The target is a jacalin-type lectin domain-containing protein from the Asteraceae.

Target sequence: MFNLLLSTTFIFFFENTFRSNMAGNGVQVGPWGGKGGVNPWTFIPSGRICEIRISASGCVDSIRFTYKDSDNVKHHSETYGGDGGSPHTFTFADDENLIGISGTVGVYGGNTVITSLSFLTNKKKYGPYGTTQGTSFSLPVAKGSFGGFSGNYGDYLDSFSVILHPY

Starting binder sequence: MSEAEEIYDAGLQELRKLKESSGLSENFIEIFLAAKVSVFTPDDLTEEEKVEQLSRTLAQLLAIHERARRSQ

Computed backbone of the complex, before any changes:
Amino acid sequence: MFNLLLSTTFIFFFENTFRSNMAGNGVQVGPWGGKGGVNPWTFIPSGRICEIRISASGCVDSIRFTYKDSDNVKHHSETYGGDGGSPHTFTFADDENLIGISGTVGVYGGNTVITSLSFLTNKKKYGPYGTTQGTSFSLPVAKGSFGGFSGNYGDYLDSFSVILHPY
Amino acid sequence: MSEAEEIYDAGLQELRKLKESSGLSENFIEIFLAAKVSVFTPDDLTEEEKVEQLSRTLAQLLAIHERARRSQ
């Protein structure tokens, strides 16, 4: 039987999480993508995501989020990634919630990056944006558990991960 | 059975124990199941990467529960 208390990897992450007092009750799943990208990013909205903008063609070049706060005022995140690709924007209805994410990881422009992304909601699938090539990944998102996104970027979106809340 | 699979099985067992003994929310188990999908569906992760990702997710879940327990 595997003993978690003896795992060096488990102990390292448990201590860092417990001590860091990081963003509330969030748990990272992922990352997917390459190990490049010199710009780490974390997006944790103070409200409900209502819009996603993705610039993509041969890969996902960048992503930007819009959320509504408790006063129904819209706020845009930074744009995470480079300025290439063709823009795509979609909006979520008030009763539309994220229930899944999928995508692909492959080599583009000499780097391992996110080559495509799709977002699944209770109403429809958005995407894929970019080019579906490389290795597939997917993540189901339990209703109400979505907390944010994170990753690394350079000229493209190098890596992507999801923050989920168990509470 | 690979090391990543062993971590998943042991982690799931621990979360189920905590649900019975300390009222851990089912959402913790649902998130760990989602992590399993995210780790075992791709075919380009090394064993080390699978172990790292599962261990991190599990450790974060357990730390969140322990923090909440201590706040009682």
């Amino acid at each position: 039987m595997f003993n978690l208390l003896l795992s060096t990897t488990f102990i390292f992450f448990f201590e860092n999480t417990f001590r860091s007092n990081m963003a509330g009750n969030g748990v990272q799943v992922g990352p997917w993508g390459g190990k490049g990208g010199v710009n780490p990013w974390t997006f944790i909205p103070s409200g409900r995501i209502c819009e996603i903008r993705i610039s993509a063609s041969g890969c996902v070049d960048s992503i930007r989020f819009t959320y509504k706060d408790s006063d129904n005022v819209k706020h845009h995140s930074e744009t995470y990634g480079g300025d290439g690709g063709s823009p795509h924007t979609f909006t979520f209805a008030d009763d539309e919630n994220l229930i899944g994410i999928s995508g692909t990881v492959g080599v583009y422009g000499g780097n391992t990056v996110i080559t495509s992304l799709s977002f699944l909601t209770n109403k429809k699938k958005y995407g894929p944006y970019g080019t579906t090539q490389g290795t597939s990944f997917s993540l189901p998102v339990a209703k109400g558990s979505f907390g944010g996104f994170s990753g690394n970027y350079g000229d493209y979106l190098d890596s992507f991960s999801v923050i989920l809340h168990p509470y | 059975m690979s090391e990543a699979e062993e971590i998943y099985d042991a982690g799931l067992q621990e979360l189920r124990k905590l649900k019975e003994s300390s009222g851990l929310s089912e959402n913790f188990i649902e998130i760990f199941l989602a992590a399993k999908v995210s780790v075992f569906t791709p075919d380009d992760l090394t064993e080390e990467e699978k172990v790292e990702q599962l261990s991190r997710t599990l450790a974060q879940l357990l730390a969140i529960h322990e923090r909440a327990r201590r706040s009682q």

All structures and binding outcomes here come from computation, and none has been measured.

## Variant 1: N27S

N27, in the binder's second helix, rests against target P166 and hydrogen-bonds to its backbone. N27S ranks lower than the starting design. Serine keeps both interactions and adds contact with target K143, but binder A34 and V37 leave target P140, and binder P42 leaves target F137. Those losses may outweigh the local gain.

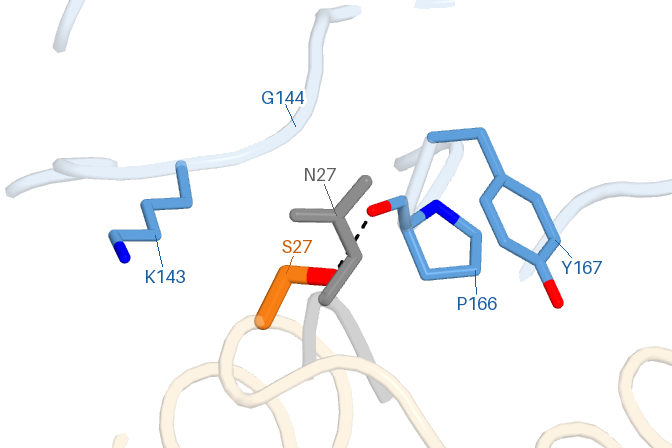
N27S is shown with the old side chain in gray, the new one in orange, and target K143, G144, P166 and Y167 in blue. Here and below, any dashes link polar atoms that lie close in one sampled model; the discussion ignores those that don't recur across predictions.

## Variant 2: A10I/F28V/Q60L

Binder A10, in the first helix, grazes target F2 and L4, while F28 lies against target P166 and Y167. Q60, in the third helix, contacts target T17 and V27 and hydrogen-bonds to the Q28 backbone. The combination is predicted to impair binding severely. I10 reaches target L4 and L5, and V28 keeps its partners, but leucine cannot make the bond to Q28. That is a plausible cost, though no mutation is isolated.

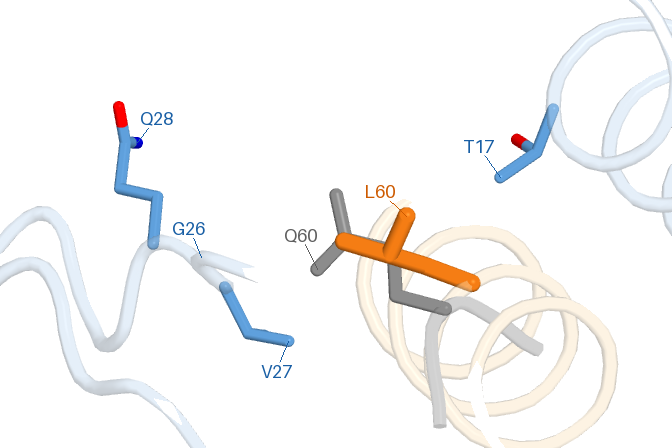
Q60L is shown with target T17, G26, V27 and Q28.

## Variant 3: A10G/S25G/V51N

Binder A10 and the loop residue S25 only brush the target, at F2/L4 and P166 respectively, and V51 in the third helix has no consistent partner. This variant underperforms in silico. None of the new residues holds a target contact. Glycine and asparagine both favor helices less than alanine does, so a less stable binder fold is one possibility.

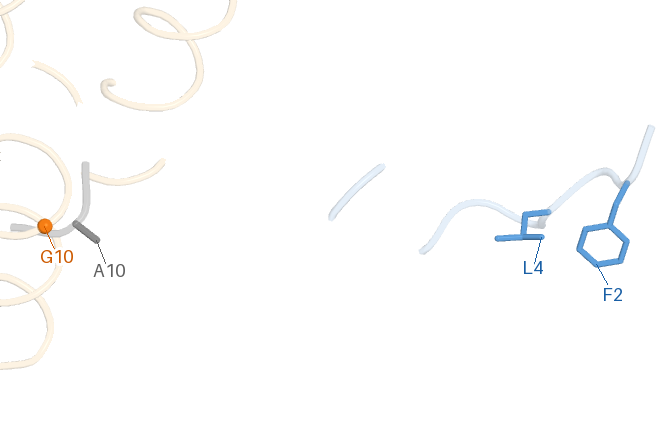
A10G is shown with target F2 and L4.

## Variant 4: I31E

I31, in the binder's second helix, nestles against target L164, H165 and P166. With I31E, the design is expected to be a far weaker binder. The model cannot place it reliably on the target, probably because a carboxylate would have to shed its water to occupy this largely nonpolar site.

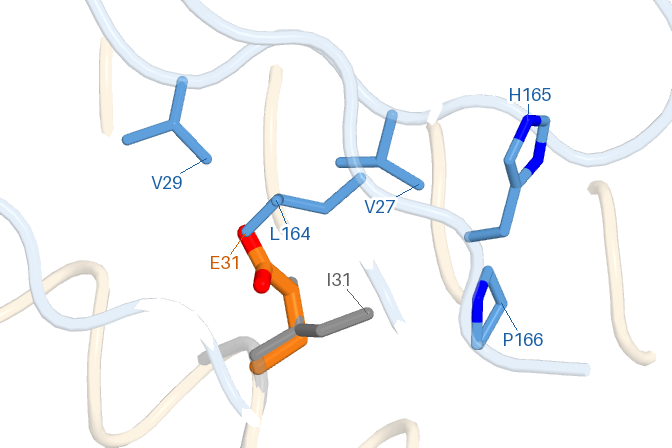
I31E is laid onto the earlier design's pose, with target V27, V29, L164, H165 and P166.

## Variant 5: A63L

A63, in the binder's third helix, faces F14, T17 and F18 on the target's N-terminal helix. A63L is expected to hurt. Leucine retains T17 and F18 but loses F14, and nearby binder R56 and A59 lose target F13 and F10, respectively. The larger side chain may disturb a close fit between the helices.

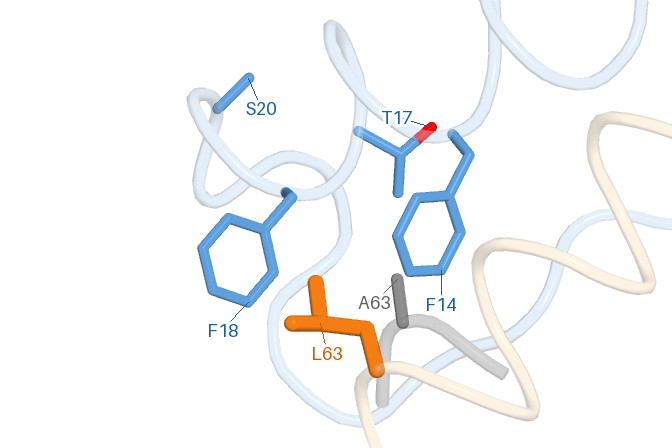
A63L is shown with target F14, T17, F18 and S20.

## Variant 6: N27Q/D44E/R67I

Binder N27 bonds to the target P166 backbone, and the loop residue D44 touches target T135. R67, late in the third helix, bonds to the target T17 backbone and leans on F18. Together the mutations rank lower, and the binder shifts position. Q27 now bonds to the backbone of target P140, A142 and K143, and E44 to target K35 and T112. I67 contacts target F18, N21 and M22 without arginine's hydrogen bond. The new bonds apparently do not compensate for the original fit.

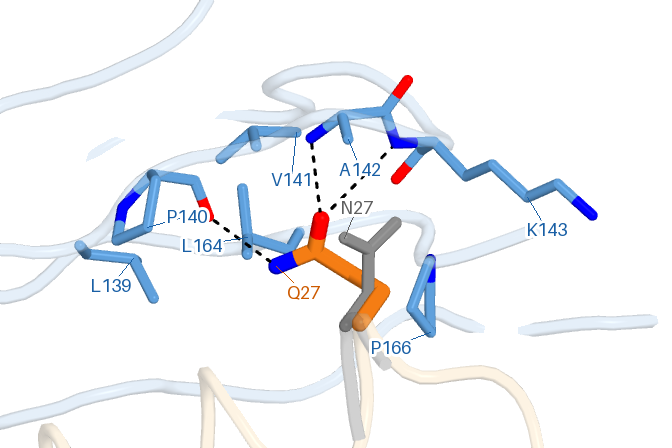
N27Q is shown with the old binder laid onto the new pose, beside target P140, V141, A142, K143 and P166.

## Variant 7: A35G

A35, in the binder's second helix, sets its methyl group against target V29. A35G is predicted to impair binding drastically, and no dependable bound arrangement emerges. Glycine removes a nonpolar contact and makes the helix more flexible, either of which could contribute.

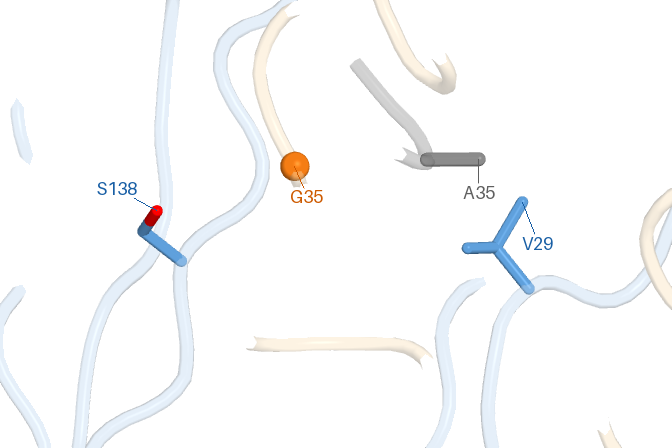
A35G is shown with target V29 and S138.

## Variant 8: L58W

From the third helix, binder L58 contacts target L4 and F10. The tryptophan variant underperforms in silico. W58 finds no lasting target partner, and binder I7 loses target F2. The indole ring may be too bulky to settle where leucine does.

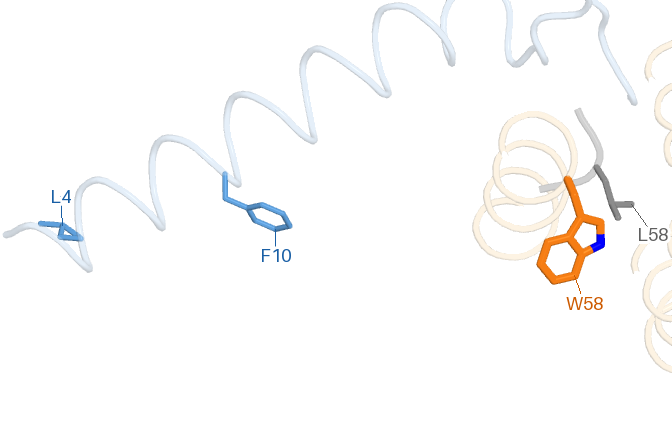
L58W is shown with target L4 and F10.

## Variant 9: S55D

S55, also in the binder's third helix, sits against target T9. S55D is expected to give a weaker binder. Aspartate makes no consistent target contact, and binder Q53 loses its bond to the target P31 backbone. A negative charge probably suits this phenylalanine-rich stretch of the target poorly.

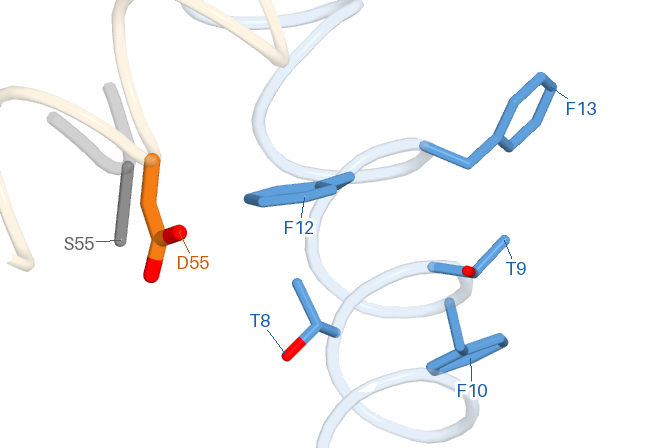
S55D is shown with target T8, T9, F10, F12 and F13.

## Variant 10: Q60W

Binder Q60 lies between target T17 and V27 and bonds to the Q28 backbone. Q60W ranks far lower than the starting design. Tryptophan touches the same residues without the hydrogen bond, and binder Q53 and T57 lose their bonds to the target P31 and Q28 backbones. Its bulk seems to disrupt the polar pairing along this part of the helix.

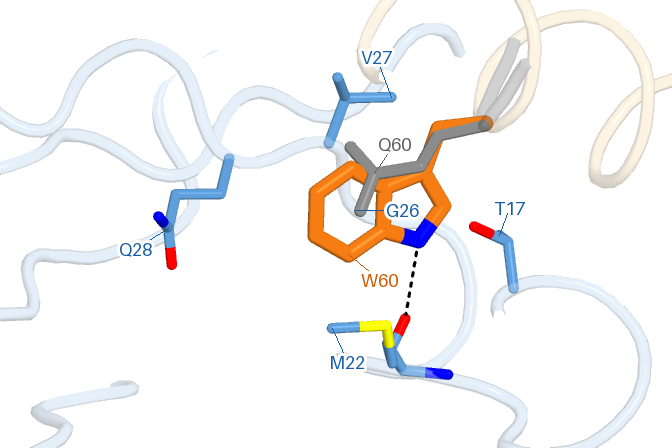
Q60W is shown with target T17, M22, G26, V27 and Q28.

## Variant 11: Q53R/A59S/H65M

In the binder's third helix, Q53 touches target G30 and bonds to the P31 backbone, A59 sits among target F10, F13 and F14, and H65 skims target Y167. This set is expected to hurt, and the binder moves on the target. R53 keeps the P31 bond and M65 remains peripheral, but S59 leaves the aromatic cluster and only grazes target F18. A hydroxyl may be unwelcome there, although its effect cannot be separated from the others.

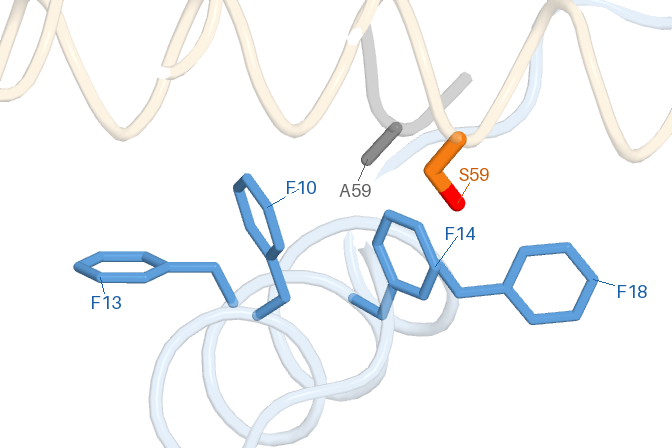
A59S is shown with target F10, F13, F14 and F18.

## Variant 12: Q60E

Q60E puts a carboxylate in place of the binder amide that contacts target T17 and V27 and bonds to the Q28 backbone. It underperforms in silico, though less severely than Q60W. Glutamate preserves all these interactions, so the local contacts do not explain the result. Partly burying a charge may be costly, and more distant contacts with target P140 and F137 also disappear.

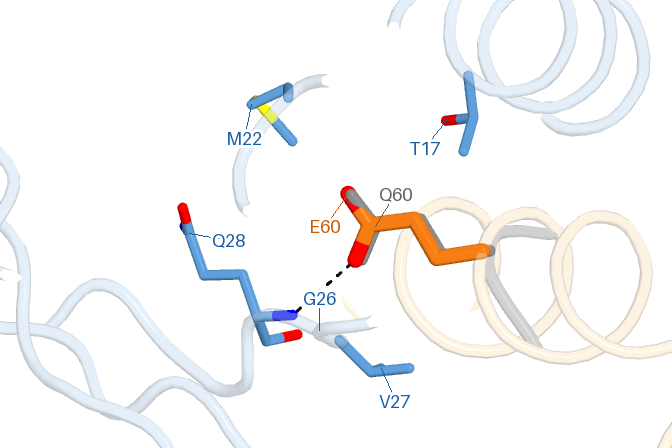
Q60E is shown with target T17, M22, G26, V27 and Q28.

## Variant 13: E6P

E6, in the binder's first helix, has only a glancing contact with target F2. E6P is predicted to impair binding sharply. Proline makes no stable target contact, and binder I7, L58 and A59 lose target F2, L4 and F10, respectively. Lacking a backbone NH, proline probably distorts the first helix and unsettles its neighbors.

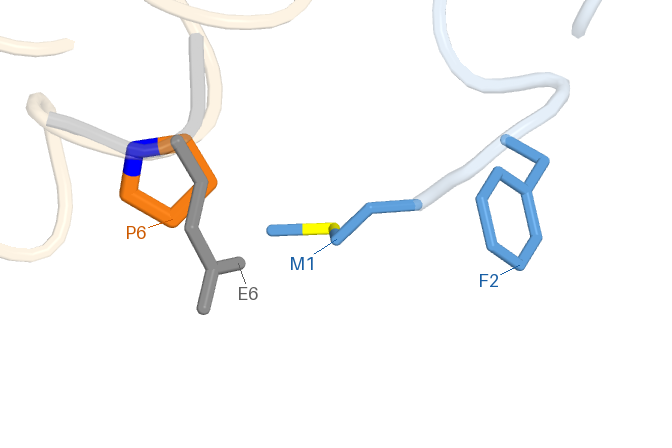
E6P is shown with target M1 and F2.

## Variant 14: S38A

S38, late in the binder's second helix, rests against target W32. S38A outperforms the starting design in silico and becomes the current lead. Alanine keeps the contact, and its backbone now hydrogen-bonds to W32. Binder R67 also gains a bond to target N25. A small, nonpolar, helix-favoring residue likely sits better against the indole ring than serine does.

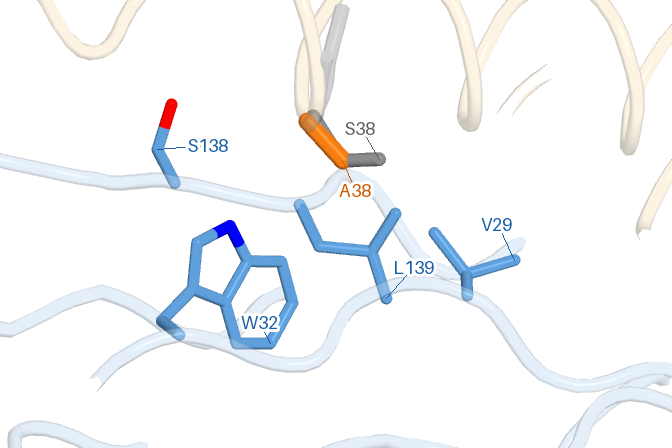
S38A is shown with target V29, W32, S138 and L139.

## Variant 15: N27S/L58F/I64V

In the current lead, binder N27 bonds to the target P166 backbone, L58 contacts target F10, and I64, in the third helix, spans target N25, G26, P166 and Y167. The variant ranks lower than that lead. S27 and F58 keep their partners, but V64 no longer reaches N25, and binder L61 loses P166. Looser packing there is a possible cause, though the mutations are not separated.

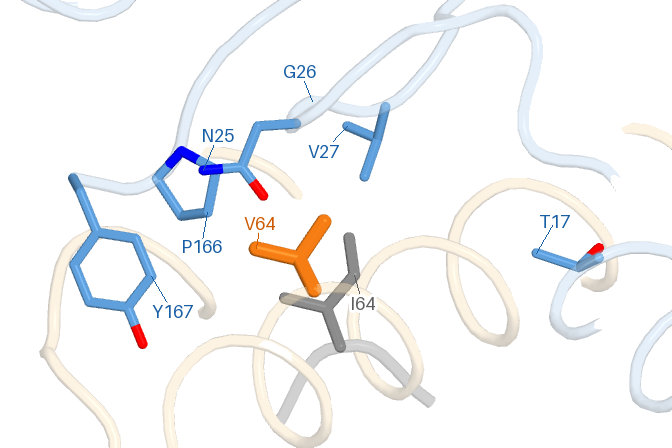
I64V is shown with target N25, G26, V27, P166 and Y167.

## Variant 16: L61Y/L62I/R70M

Along the binder's third helix, L61 contacts target V27 and P166, L62 contacts target F10 and F14, and R70 lies against target F18. The resulting design is expected to be a much weaker binder than the current lead. Each replacement keeps its partners, so local contacts leave the drop unexplained. Tyrosine's bulk or isoleucine's branching might strain the fit, as binder I31 loses target H165 and D43 loses its bond to target T135.

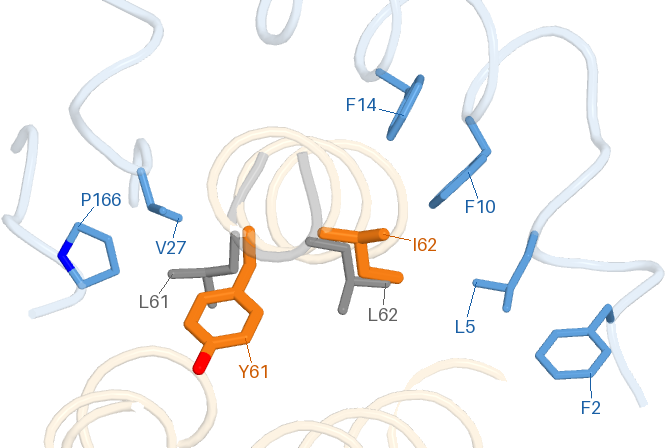
L61Y and L62I are shown with target F10, F14, V27 and P166.

## Variant 17: E26D/N27S/A34G

In the binder's second helix, E26 has no regular target partner, N27 bonds to the target P166 backbone, and A34 touches target P140. This combination is predicted to improve binding and becomes the current lead, with S38A retained. D26 forms a salt bridge with target K143, which S27 and binder E30 also contact, and S27 keeps the P166 bond. G34 only skims target L139 and P140, while the binder A38 backbone gains a bond to the target S138 backbone.

The salt bridge and a closer backbone approach could both contribute, but no single mutation can be credited. N27S ranks lower on its own, so its value may depend on its neighbors.

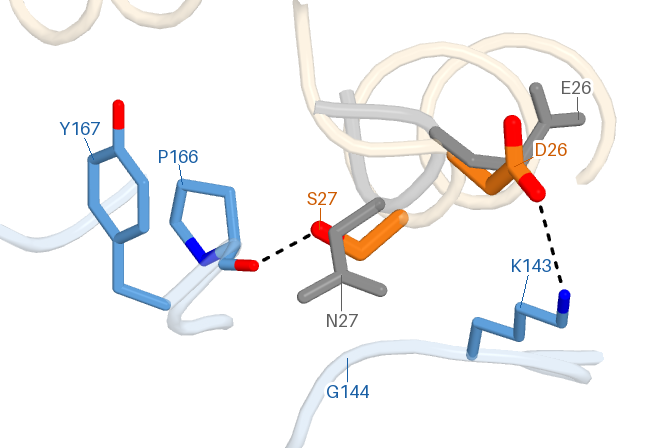
E26D and N27S are shown with target K143, G144, P166 and Y167.

## Variant 18: Q53L/R56E/I64M

In the third helix, binder Q53 and R56 bond to the backbones of target P31 and G30, respectively, and R56 also contacts target F13 and Q28. I64 touches target N25, P166 and Y167. The variant underperforms the current lead in silico by a wide margin, and the binder is displaced. L53 moves to target F13, E56 moves to target T17, and M64 loses Y167. Neither L53 nor E56 bonds to the target backbone, a likely but unisolated cause.

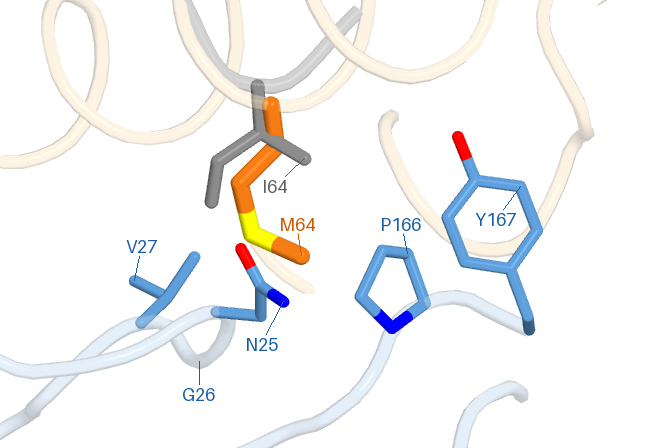
I64M is shown with the old binder laid onto the new pose, beside target N25, G26, V27, P166 and Y167.

## What the predictions favor

The best design overall is variant 17, which carries E26D/N27S/A34G/S38A. It ranks higher than the starting design, and its interface is modelled with confidence.

Final binder sequence: MSEAEEIYDAGLQELRKLKESSGLSDSFIEIFLGAKVAVFTPDDLTEEEKVEQLSRTLAQLLAIHERARRSQ

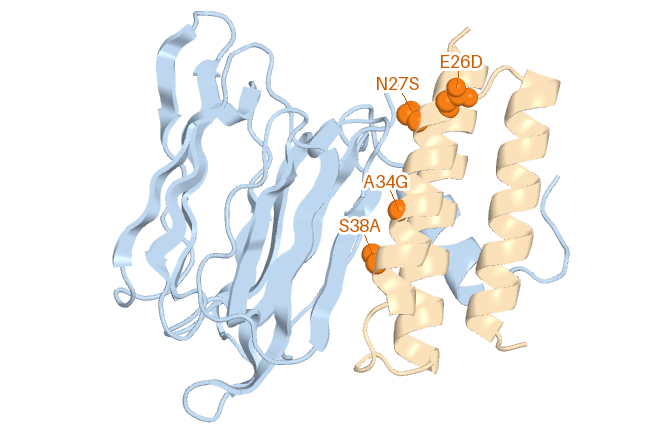
The final complex is shown with the target in pale blue, the binder in pale orange, and side chains that differ from the start as orange spheres.

On the binder's second helix, the predictions favor hydrophobic I31 against target L164 and P166, alanine over glycine at 35, and alanine at 38 beside target W32. D26 and S27 near target K143 are supported only as a set with G34.

On the third helix, they favor small residues at 55, 59 and 63 and leucine at 58 and 62, facing the target's phenylalanine-rich helix. Binder L61 and I64 provide aliphatic contacts around target P166. Polar Q53, R56, T57 and Q60 bond to the target backbone at Q28, G30 and P31, with glutamine preferred to every alternative tried at 60. The support for keeping 53, 56, 59, 61, 62 and 64 comes from combined mutations, and 57 is untested.

The predictions argue against negative charge at binder positions 31, 55 and 60, extra bulk at 58, 60 and 63, and proline at 6, even though that position hardly meets the target.